A serine at the start of a helix, just after an aspartate, is the landmark of this binding site. It belongs to a carrier domain-containing protein from Myxococcota, possibly shown here as a single domain, and the binder is a nanobody of 124 residues.

Target: MSTETQSSIRDELLTYIKTELASPNSGDLEADTNLSGVVDSTAVMEVVVWIEGKYGFDVEIDDITPDNFGSVNTLVAYIEKHRKK

Starting nanobody: QVQLVESGGGLVQAGDSLTLSCAASGRTSSVFSTGWFRQHPGKEREFVASIRLLSRKPYYADSVKGRFTISRDDVKNMVYLQMNSLKPEDTAVYYCAAEEIELEGGQFEVEDYWGQGTQVTVSS

Predicted structure:
Amino acid sequence: MSTETQSSIRDELLTYIKTELASPNSGDLEADTNLSGVVDSTAVMEVVVWIEGKYGFDVEIDDITPDNFGSVNTLVAYIEKHRKK
Amino acid sequence: QVQLVESGGGLVQAGDSLTLSCAASGRTSSVFSTGWFRQHPGKEREFVASIRLLSRKPYYADSVKGRFTISRDDVKNMVYLQMNSLKPEDTAVYYCAAEEIELEGGQFEVEDYWGQGTQVTVSS
């Protein structure tokens, strides 16, 4: 998987979270920002639905963990690992 | 907290249909999925069907695919399991179950909630 593809996923995901889901305190959201301080449980479910529709795979509830969902960077890695080739 | 109450079980003949209902109450806004498991006598609970509440995407065990349909009524906070073409093998206690995502203290946690179960008996 190319670095350019991961960068595109990162930018789309940052934009989605910043514009649609983040709290008023998320103005400085960056790819390594801890998402648990920015989004709530309902927003996490919306992120899951957005990922499933955008990248074409089902997110398992057991994968909703800090290792995978802790930041935009980890989420990009999770998406790259699971999306259909 | 989420509370689940099942209804609709009973005694039917092979080939009949039944609809099970699961009423959810409490803090349901972060429920990820709701579904059905069943327990045959002396066996562990096995997955039957589930539905993702936000996307409404359904999932089925192979043994019920094509015969059972899961659906959701958002207004009533109800999940239904329509069971068609019932077989004696479908005899079990059916449990409603829900998975909730909680984000507390910077950690994601999955909480499972279960109903008390409803008996389905299919006689030949």
């Amino acid at each position: 998987m190319s670095t350019e593809t991961q960068s595109s996923i990162r930018d789309e995901l940052l934009t989605y979270i910043k514009t649609e889901l983040a709290s008023p305190n998320s103005g400085d959201l960056e790819a390594d920002t801890n998402l648990s301080g920015v989004v709530d449980s309902t927003a996490v479910m919306e992120v899951v639905v957005w990922i499933e529709g955008k990248y074409g795979f089902d997110v398992e509830i057991d994968d909703i963990t800090p290792d995978n969902f802790g930041s935009v960077n980890t989420l990009v890695a999770y998406i790259e690992k699971h999306r259909k080739k | 907290q989420v509370q689940l109450v099942e209804s609709g079980g009973g005694l039917v003949q092979a080939g009949d249909s039944l609809t099970l209902s699961c009423a959810a109450s409490g803090r349901t806004s972060s429920v990820f999925s709701t579904g059905w498991f069943r327990q045959h006598p002396g066996k562990e609970r096995e997955f039957v069907a589930s539905i993702r509440l936000l996307s409404r995407k359904p999932y089925y065990a192979d043994s019920v695919k094509g015969r059972f349909t899961i659906s959701r009524d958002d207004v009533k906070n109800m999940v239904y399991l329509q069971m068609n073409s019932l077989k004696p093998e479908d005899t079990a206690v059916y449990y409603c179950a829900a998975e909730e995502i909680e984000l507390e203290g910077g950690q994601f946690e999955v909480e499972d909630y279960w109903g008390q179960g409803t008996q389905v008996t299919v006689s030949s």

Every structure and outcome here is a model's prediction, untested by experiment. Numbering runs sequentially along each chain, with no antibody scheme.

That serine, the target's Ser41, lies beside a hydrophobic patch formed by Val44, Met45, Ile61, Ile64 and Phe69, with acidic Glu46, Glu52 and Asp58 nearby. Each candidate changes the nanobody and is compared with the parent, the best design so far.

The p.Phe32Leu variant is predicted to bind far less tightly than the parent. In CDR1, Phe32 rests against the target's Met45, Ile61 and Ile64. Leucine may fill that space less well, but with no reliable pose for the variant, this is only an inference.

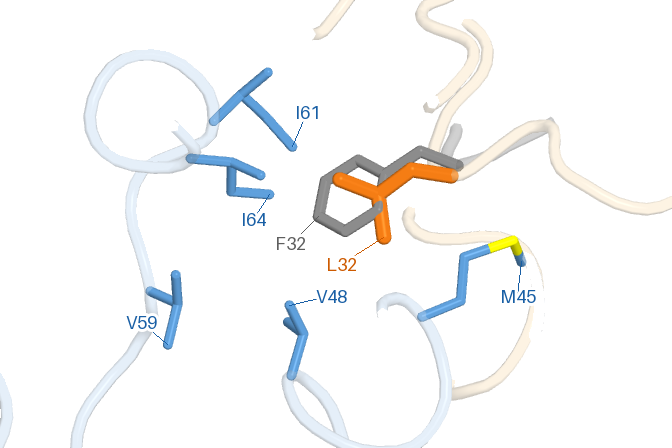
p.Phe32Leu near the target's Met45, Ile61 and Ile64, with the old side chain gray, the new one orange and target residues blue. Throughout, dashed lines are the polar contacts of just the one model drawn; only those that persist from model to model count as bonds in the text.

The p.Phe32Val/p.Ser55Met form has a far weaker predicted grip. Valine is smaller still, while methionine replaces a CDR2 serine that only grazes the target's Val49. No dependable pose emerges to separate their effects.

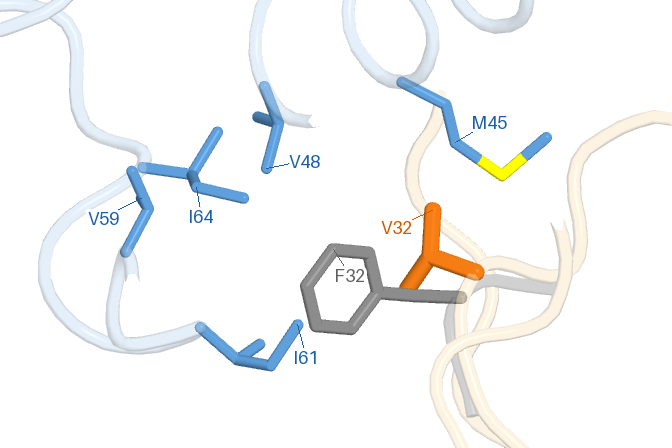
p.Phe32Val near the target's Met45, Ile61 and Ile64.

For p.Phe32Leu/p.Arg52His, the model gives a large regression and an uncertain pose. CDR2's Arg52 normally forms a salt bridge with the target's Glu52 and a hydrogen bond to its Val59 backbone. Histidine is shorter and mostly uncharged, but the leucine alone could account for the result.

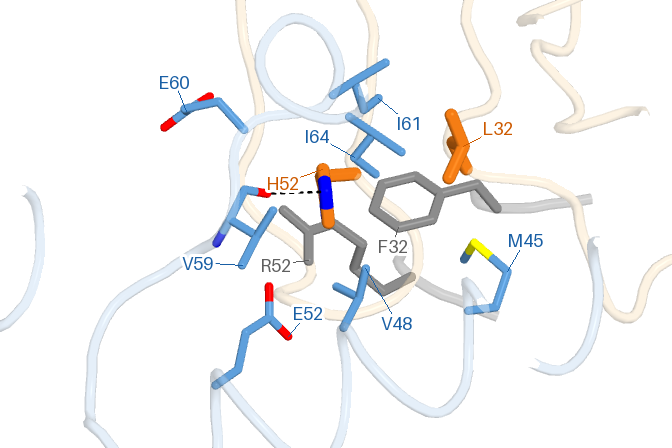
p.Phe32Leu/p.Arg52His near the target's Met45, Glu52 and Val59.

Introducing p.Ser29Leu/p.Lys57Ala is a major predicted setback, again without a trustworthy pose. Ser29 only brushes the target's Thr42 and Met45, whereas Lys57 pairs with its Asp58. Losing that salt bridge is a plausible cause, though not an isolated one.

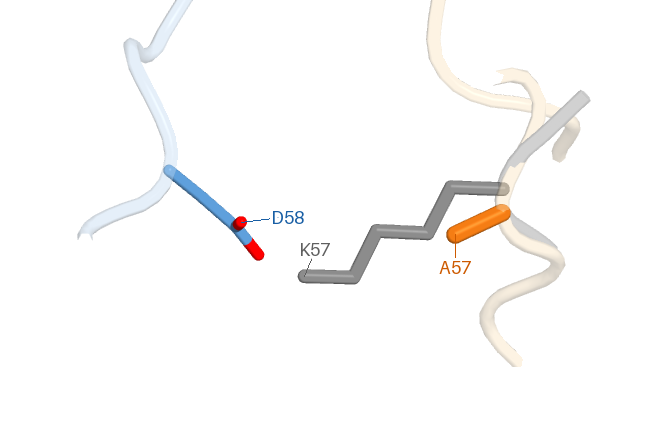
p.Lys57Ala, laid onto the parent's pose, beside the target's Asp58.

Put simply, p.Phe32Leu/p.Leu54Arg makes the modelled nanobody stick less tightly. Leu32 keeps the phenylalanine's partners, and Arg54 still lies on the target's Met45 and Val49 while forming a salt bridge with Glu46. Contacts appear at Thr42 and Ser41, but the nanobody's Tyr59 loses its hydrogen bond to Asp58, and Leu103 lets go of Asp40 and Ser41.

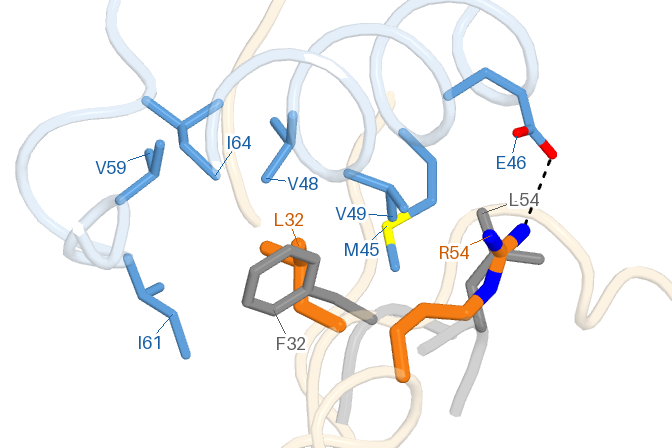
p.Phe32Leu/p.Leu54Arg near the target's Met45, Glu46 and Val49.

The computed effect of p.Ser55Trp/p.Leu103Lys is strongly detrimental. CDR3's Leu103 lies against the target's Ser36 and Asp40, its backbone bonded to Ser41. Lysine brings a charge there and tryptophan adds bulk near Val49, but the pose is too uncertain to assign blame.

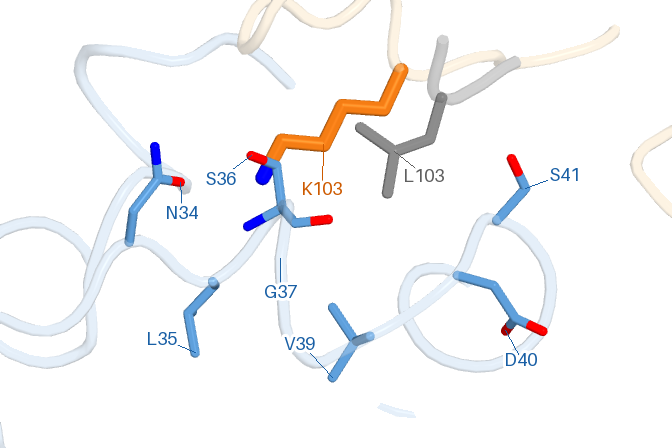
p.Leu103Lys, laid onto the parent's pose, near the target's Ser36, Asp40 and Ser41.

The p.Ser29Asp variant is predicted to bind more tightly and becomes the parent. A glancing contact gives way to a backbone hydrogen bond with the target's Thr42. Aspartate may help position CDR1 near the start of the helix, although a backbone bond does not explain why this side chain is preferred.

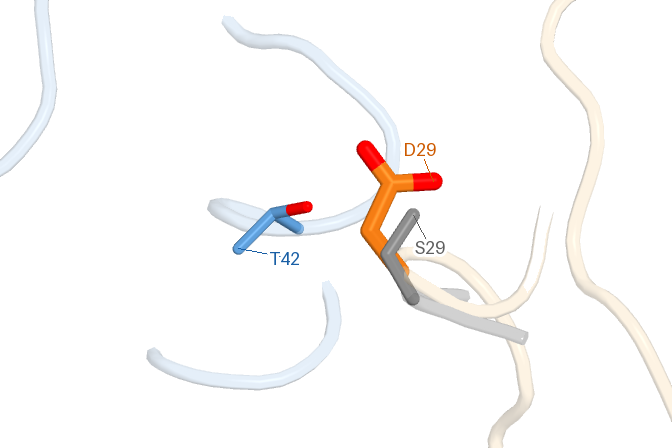
p.Ser29Asp beside the target's Thr42.

The p.Gln107Gly/p.Phe108Pro form grips more tightly in the model, and both changes carry forward. Pro108 keeps the phenylalanine's contacts with the target's Val44 and Phe69 but gives up Ser36 and Pro66. Gly107, like the glutamine, hardly touches the target. Nearby, the nanobody's Ile101 gains packing on Ser41 and Val44 and its Glu109 reaches Pro66, while Gly106 loses a backbone bond to Ser36. Flexible glycine next to rigid proline may let CDR3 settle closer.

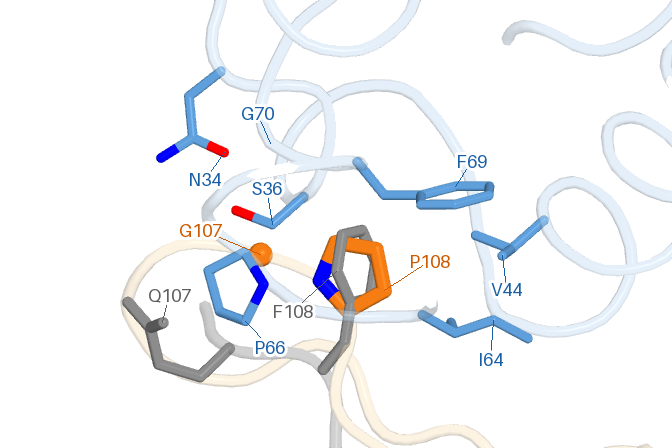
p.Gln107Gly/p.Phe108Pro near the target's Val44, Pro66 and Phe69.

With p.Leu54Phe/p.Lys57Glu comes a steep predicted regression. Phe54 keeps the target's Met45 and Val49 but loses Glu46. Glu57 makes no lasting contact where lysine paired with Asp58, so repulsion between the acids probably contributes.

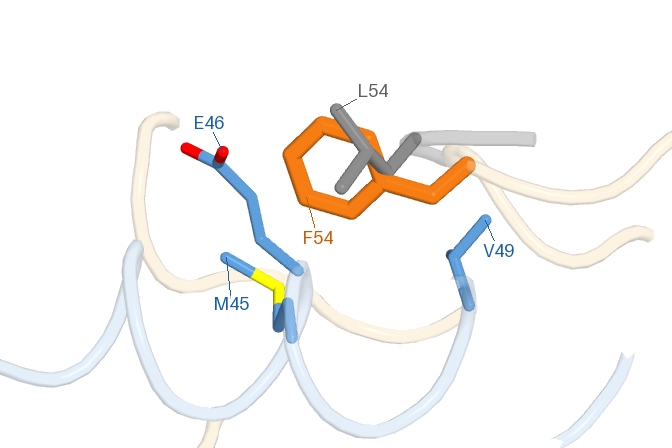
p.Leu54Phe near the target's Met45, Glu46 and Val49.

Introduced into the current parent, p.Phe32Leu is about neutral for predicted binding and is not kept. Leucine holds the target's Met45 and Ile61 but loses Val48 and Ile64, while the nanobody's Tyr59 gains packing on Asp58. The same change was very costly earlier, so the improved loops may now compensate for a smaller side chain.

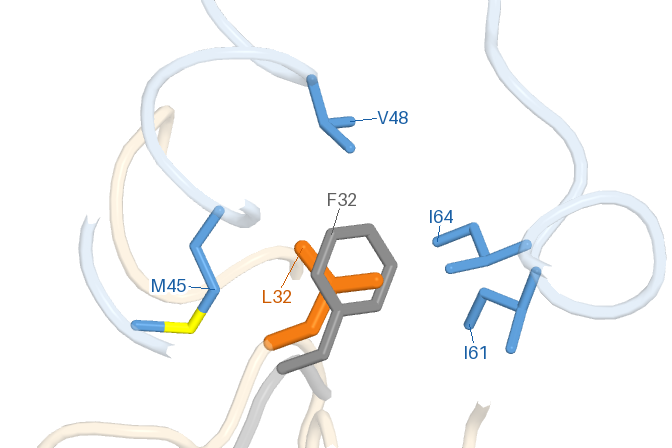
p.Phe32Leu near the target's Met45, Val48, Ile61 and Ile64.

In the model, p.Leu103Tyr/p.Gly107Asn makes the nanobody stick far less tightly. Tyr103 adds the target's Val39 and Val44 to leucine's partners, plus a backbone bond to Ser41, and Asn107 settles against Pro66. However, the nanobody's Pro108 leaves Val44 and Phe69 for Pro66, which Glu109 loses. The new contacts seem to come at the expense of better ones.

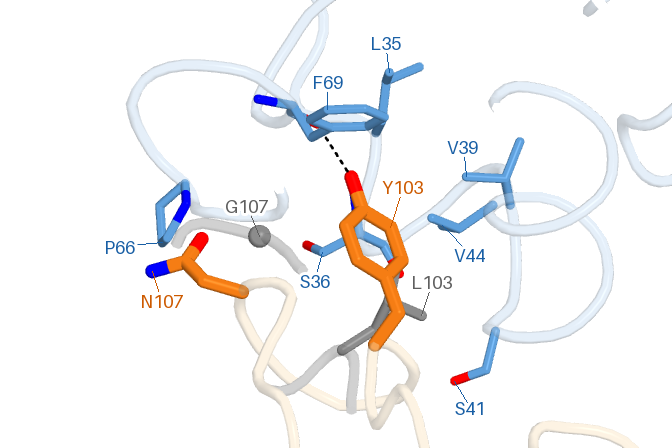
p.Leu103Tyr/p.Gly107Asn near the target's Val39, Val44 and Pro66.

The predicted effect of p.Ile101Trp is severely detrimental. Ile101 nestles among the target's Ser41, Val44 and Ile64, with a backbone hydrogen bond to Ser41. Tryptophan is probably too large for this space, though it yields no credible pose to inspect.

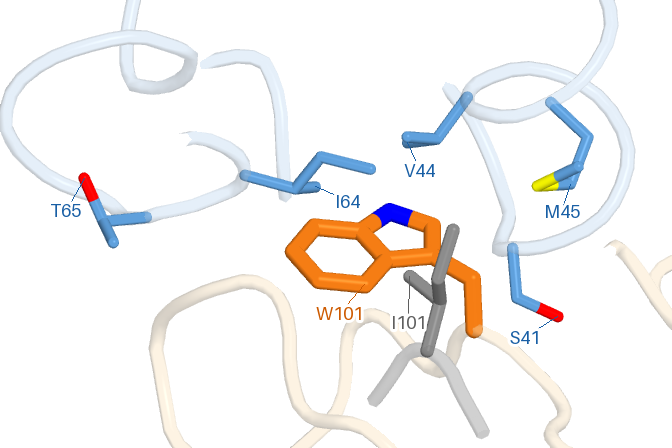
p.Ile101Trp near the target's Ser41, Val44 and Ile64.

The p.Phe32Leu/p.Ser33Ala variant is expected to bind about as tightly as the parent, which stays. Leucine behaves as it just did alone, and Ala33 skims the target's Ile61 as serine did, suggesting that the hydroxyl matters little.

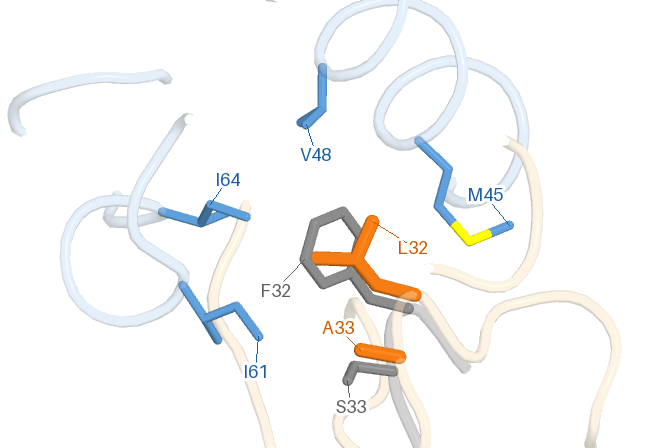
p.Phe32Leu/p.Ser33Ala near the target's Met45 and Ile61.

The p.Gly107Tyr form has a much weaker computed grip. Tyrosine reaches the target's Pro66, but Pro108 again comes away from Val44 and Phe69, and Leu103 from Ser36. Together with the asparagine candidate, this suggests that a side chain at 107 disturbs how the proline sits.

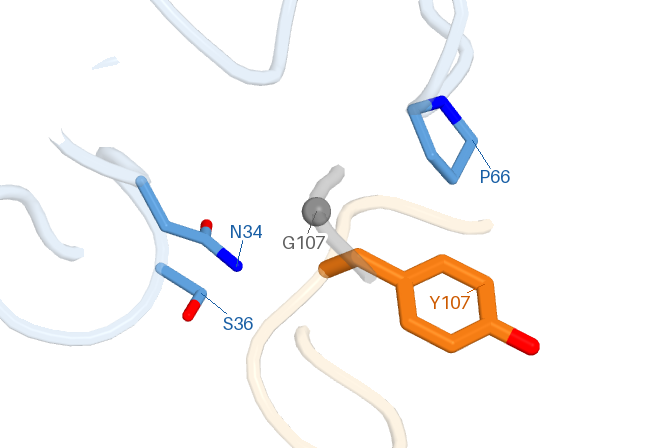
p.Gly107Tyr near the target's Asn34, Ser36 and Pro66.

For p.Phe32Met/p.Ile101Tyr, the prediction is a large regression with no settled pose. Both positions face the target's Ile64 in the hydrophobic patch. Since this parent tolerates leucine at 32 but not tryptophan at 101, the tyrosine is the likelier cause.

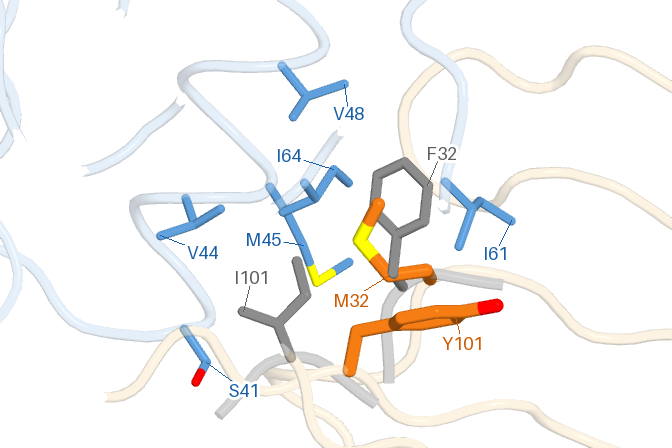
p.Phe32Met/p.Ile101Tyr near the target's Val44, Met45 and Ile64.

Introducing p.Ser30Tyr/p.Gly106Phe is a setback for modelled binding. Both original residues make only passing contact, whereas Tyr30 lies against the target's Ser41 and Phe106 against Pro66. These added contacts do not explain the decline.

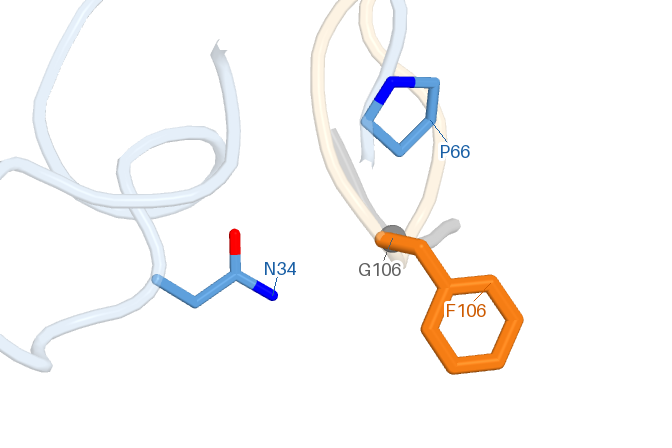
p.Gly106Phe near the target's Asn34 and Pro66.

By prediction, p.Asp29Tyr/p.Ser55Trp makes the nanobody stick much less tightly. Trp55 reaches the target's Val49 and Glu52, while Tyr29, like aspartate in this parent, merely grazes Thr42 and Met45. The contacts offer no clear cause, though an earlier gain came from that aspartate.

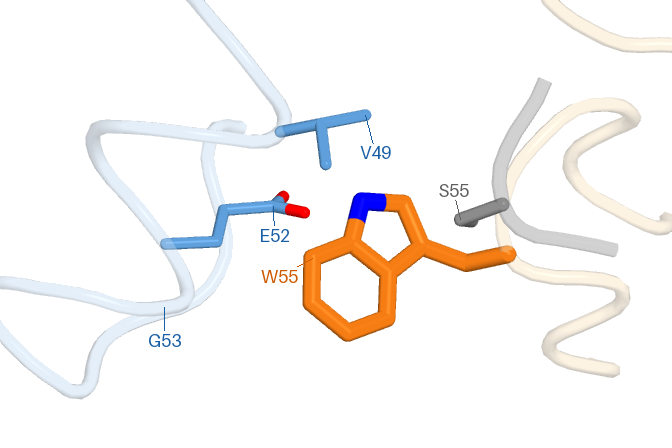
p.Ser55Trp near the target's Val49 and Glu52.

The computed effect of p.Glu99Ile/p.Glu104Gly is favorable, and the pair joins the parent. Ile99 meets the target's Ile61 as glutamate did, now with a hydrophobic side chain. Glu104 had no stable partner, but Gly104 bonds to Ser36 through its backbone. The nanobody's Pro108 gains Leu35, while its Val110 loses Ile61. Shedding negative charge may also suit this acidic target, though neither change is tested alone.

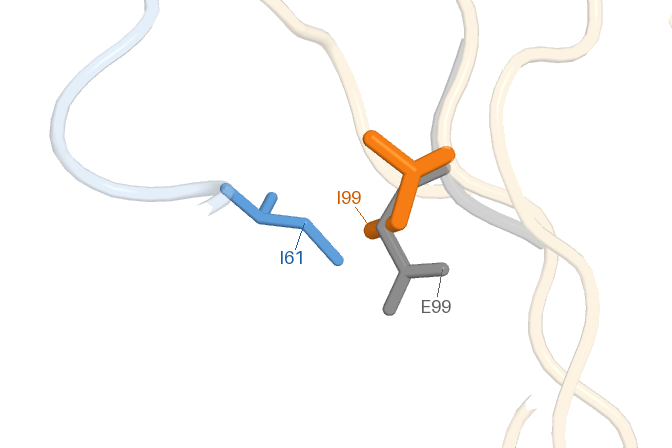
p.Glu99Ile beside the target's Ile61.

The p.Arg52Asn/p.Gly106Ser variant is predicted to bind less tightly than the parent. Short, neutral asparagine loses arginine's links to the target's Glu52 and Val59, and the nanobody's Tyr59 loses its hydrogen bond to Asp58. Ser106 gains packing on Pro66, evidently too little to compensate.

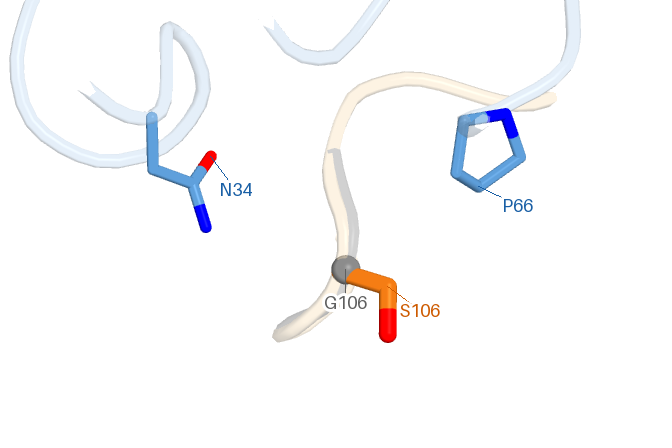
p.Gly106Ser near the target's Asn34 and Pro66.

The best design overall is p.Ser29Asp/p.Glu99Ile/p.Glu104Gly/p.Gln107Gly/p.Phe108Pro. It is predicted to bind far better than the starting nanobody, with a confidently modelled interface.

Final nanobody: QVQLVESGGGLVQAGDSLTLSCAASGRTDSVFSTGWFRQHPGKEREFVASIRLLSRKPYYADSVKGRFTISRDDVKNMVYLQMNSLKPEDTAVYYCAAIEIELGGGGPEVEDYWGQGTQVTVSS

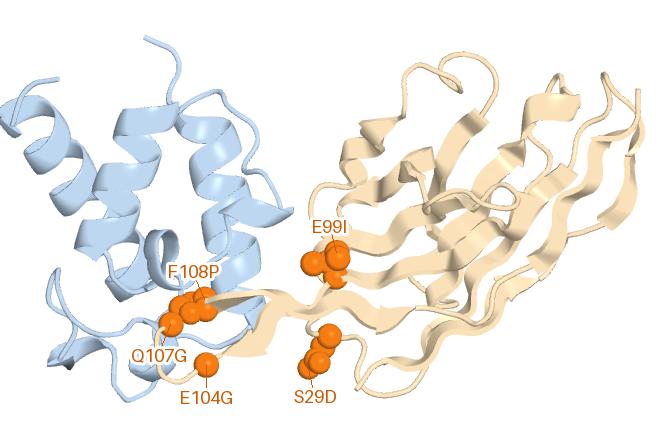
The final complex, with the target pale blue, the nanobody pale orange and side chains that differ from the start as orange spheres.

For this target, the predictions favor well-fitted hydrophobic side chains over the central patch. The nanobody's Phe32 covers Met45, Val48, Ile61 and Ile64, with leucine tolerated only in the improved background. Ile101 fits among Ser41, Val44, Met45 and Ile64, Ile99 meets Ile61, Leu54 rests on Met45 and Val49, and Pro108 sits against Leu35, Val44 and Phe69.

At the acidic edge, they favor long, positive side chains, with the nanobody's Arg52 and Lys57 facing Glu52 and Asp58, supported by Tyr59. They also favor aspartate at 29 and a glycine-rich CDR3, whose backbone at 101, 104 and 105 bonds to the target's Ser41, Ser36 and Asn34 respectively.

The predictions argue against large aromatics at 101, side chains at 107 beside the proline and, less certainly, removing the positive charges at 52 and 57. Extra contacts at the rim are no sure gain, especially when they pull Pro108 off the hydrophobic patch.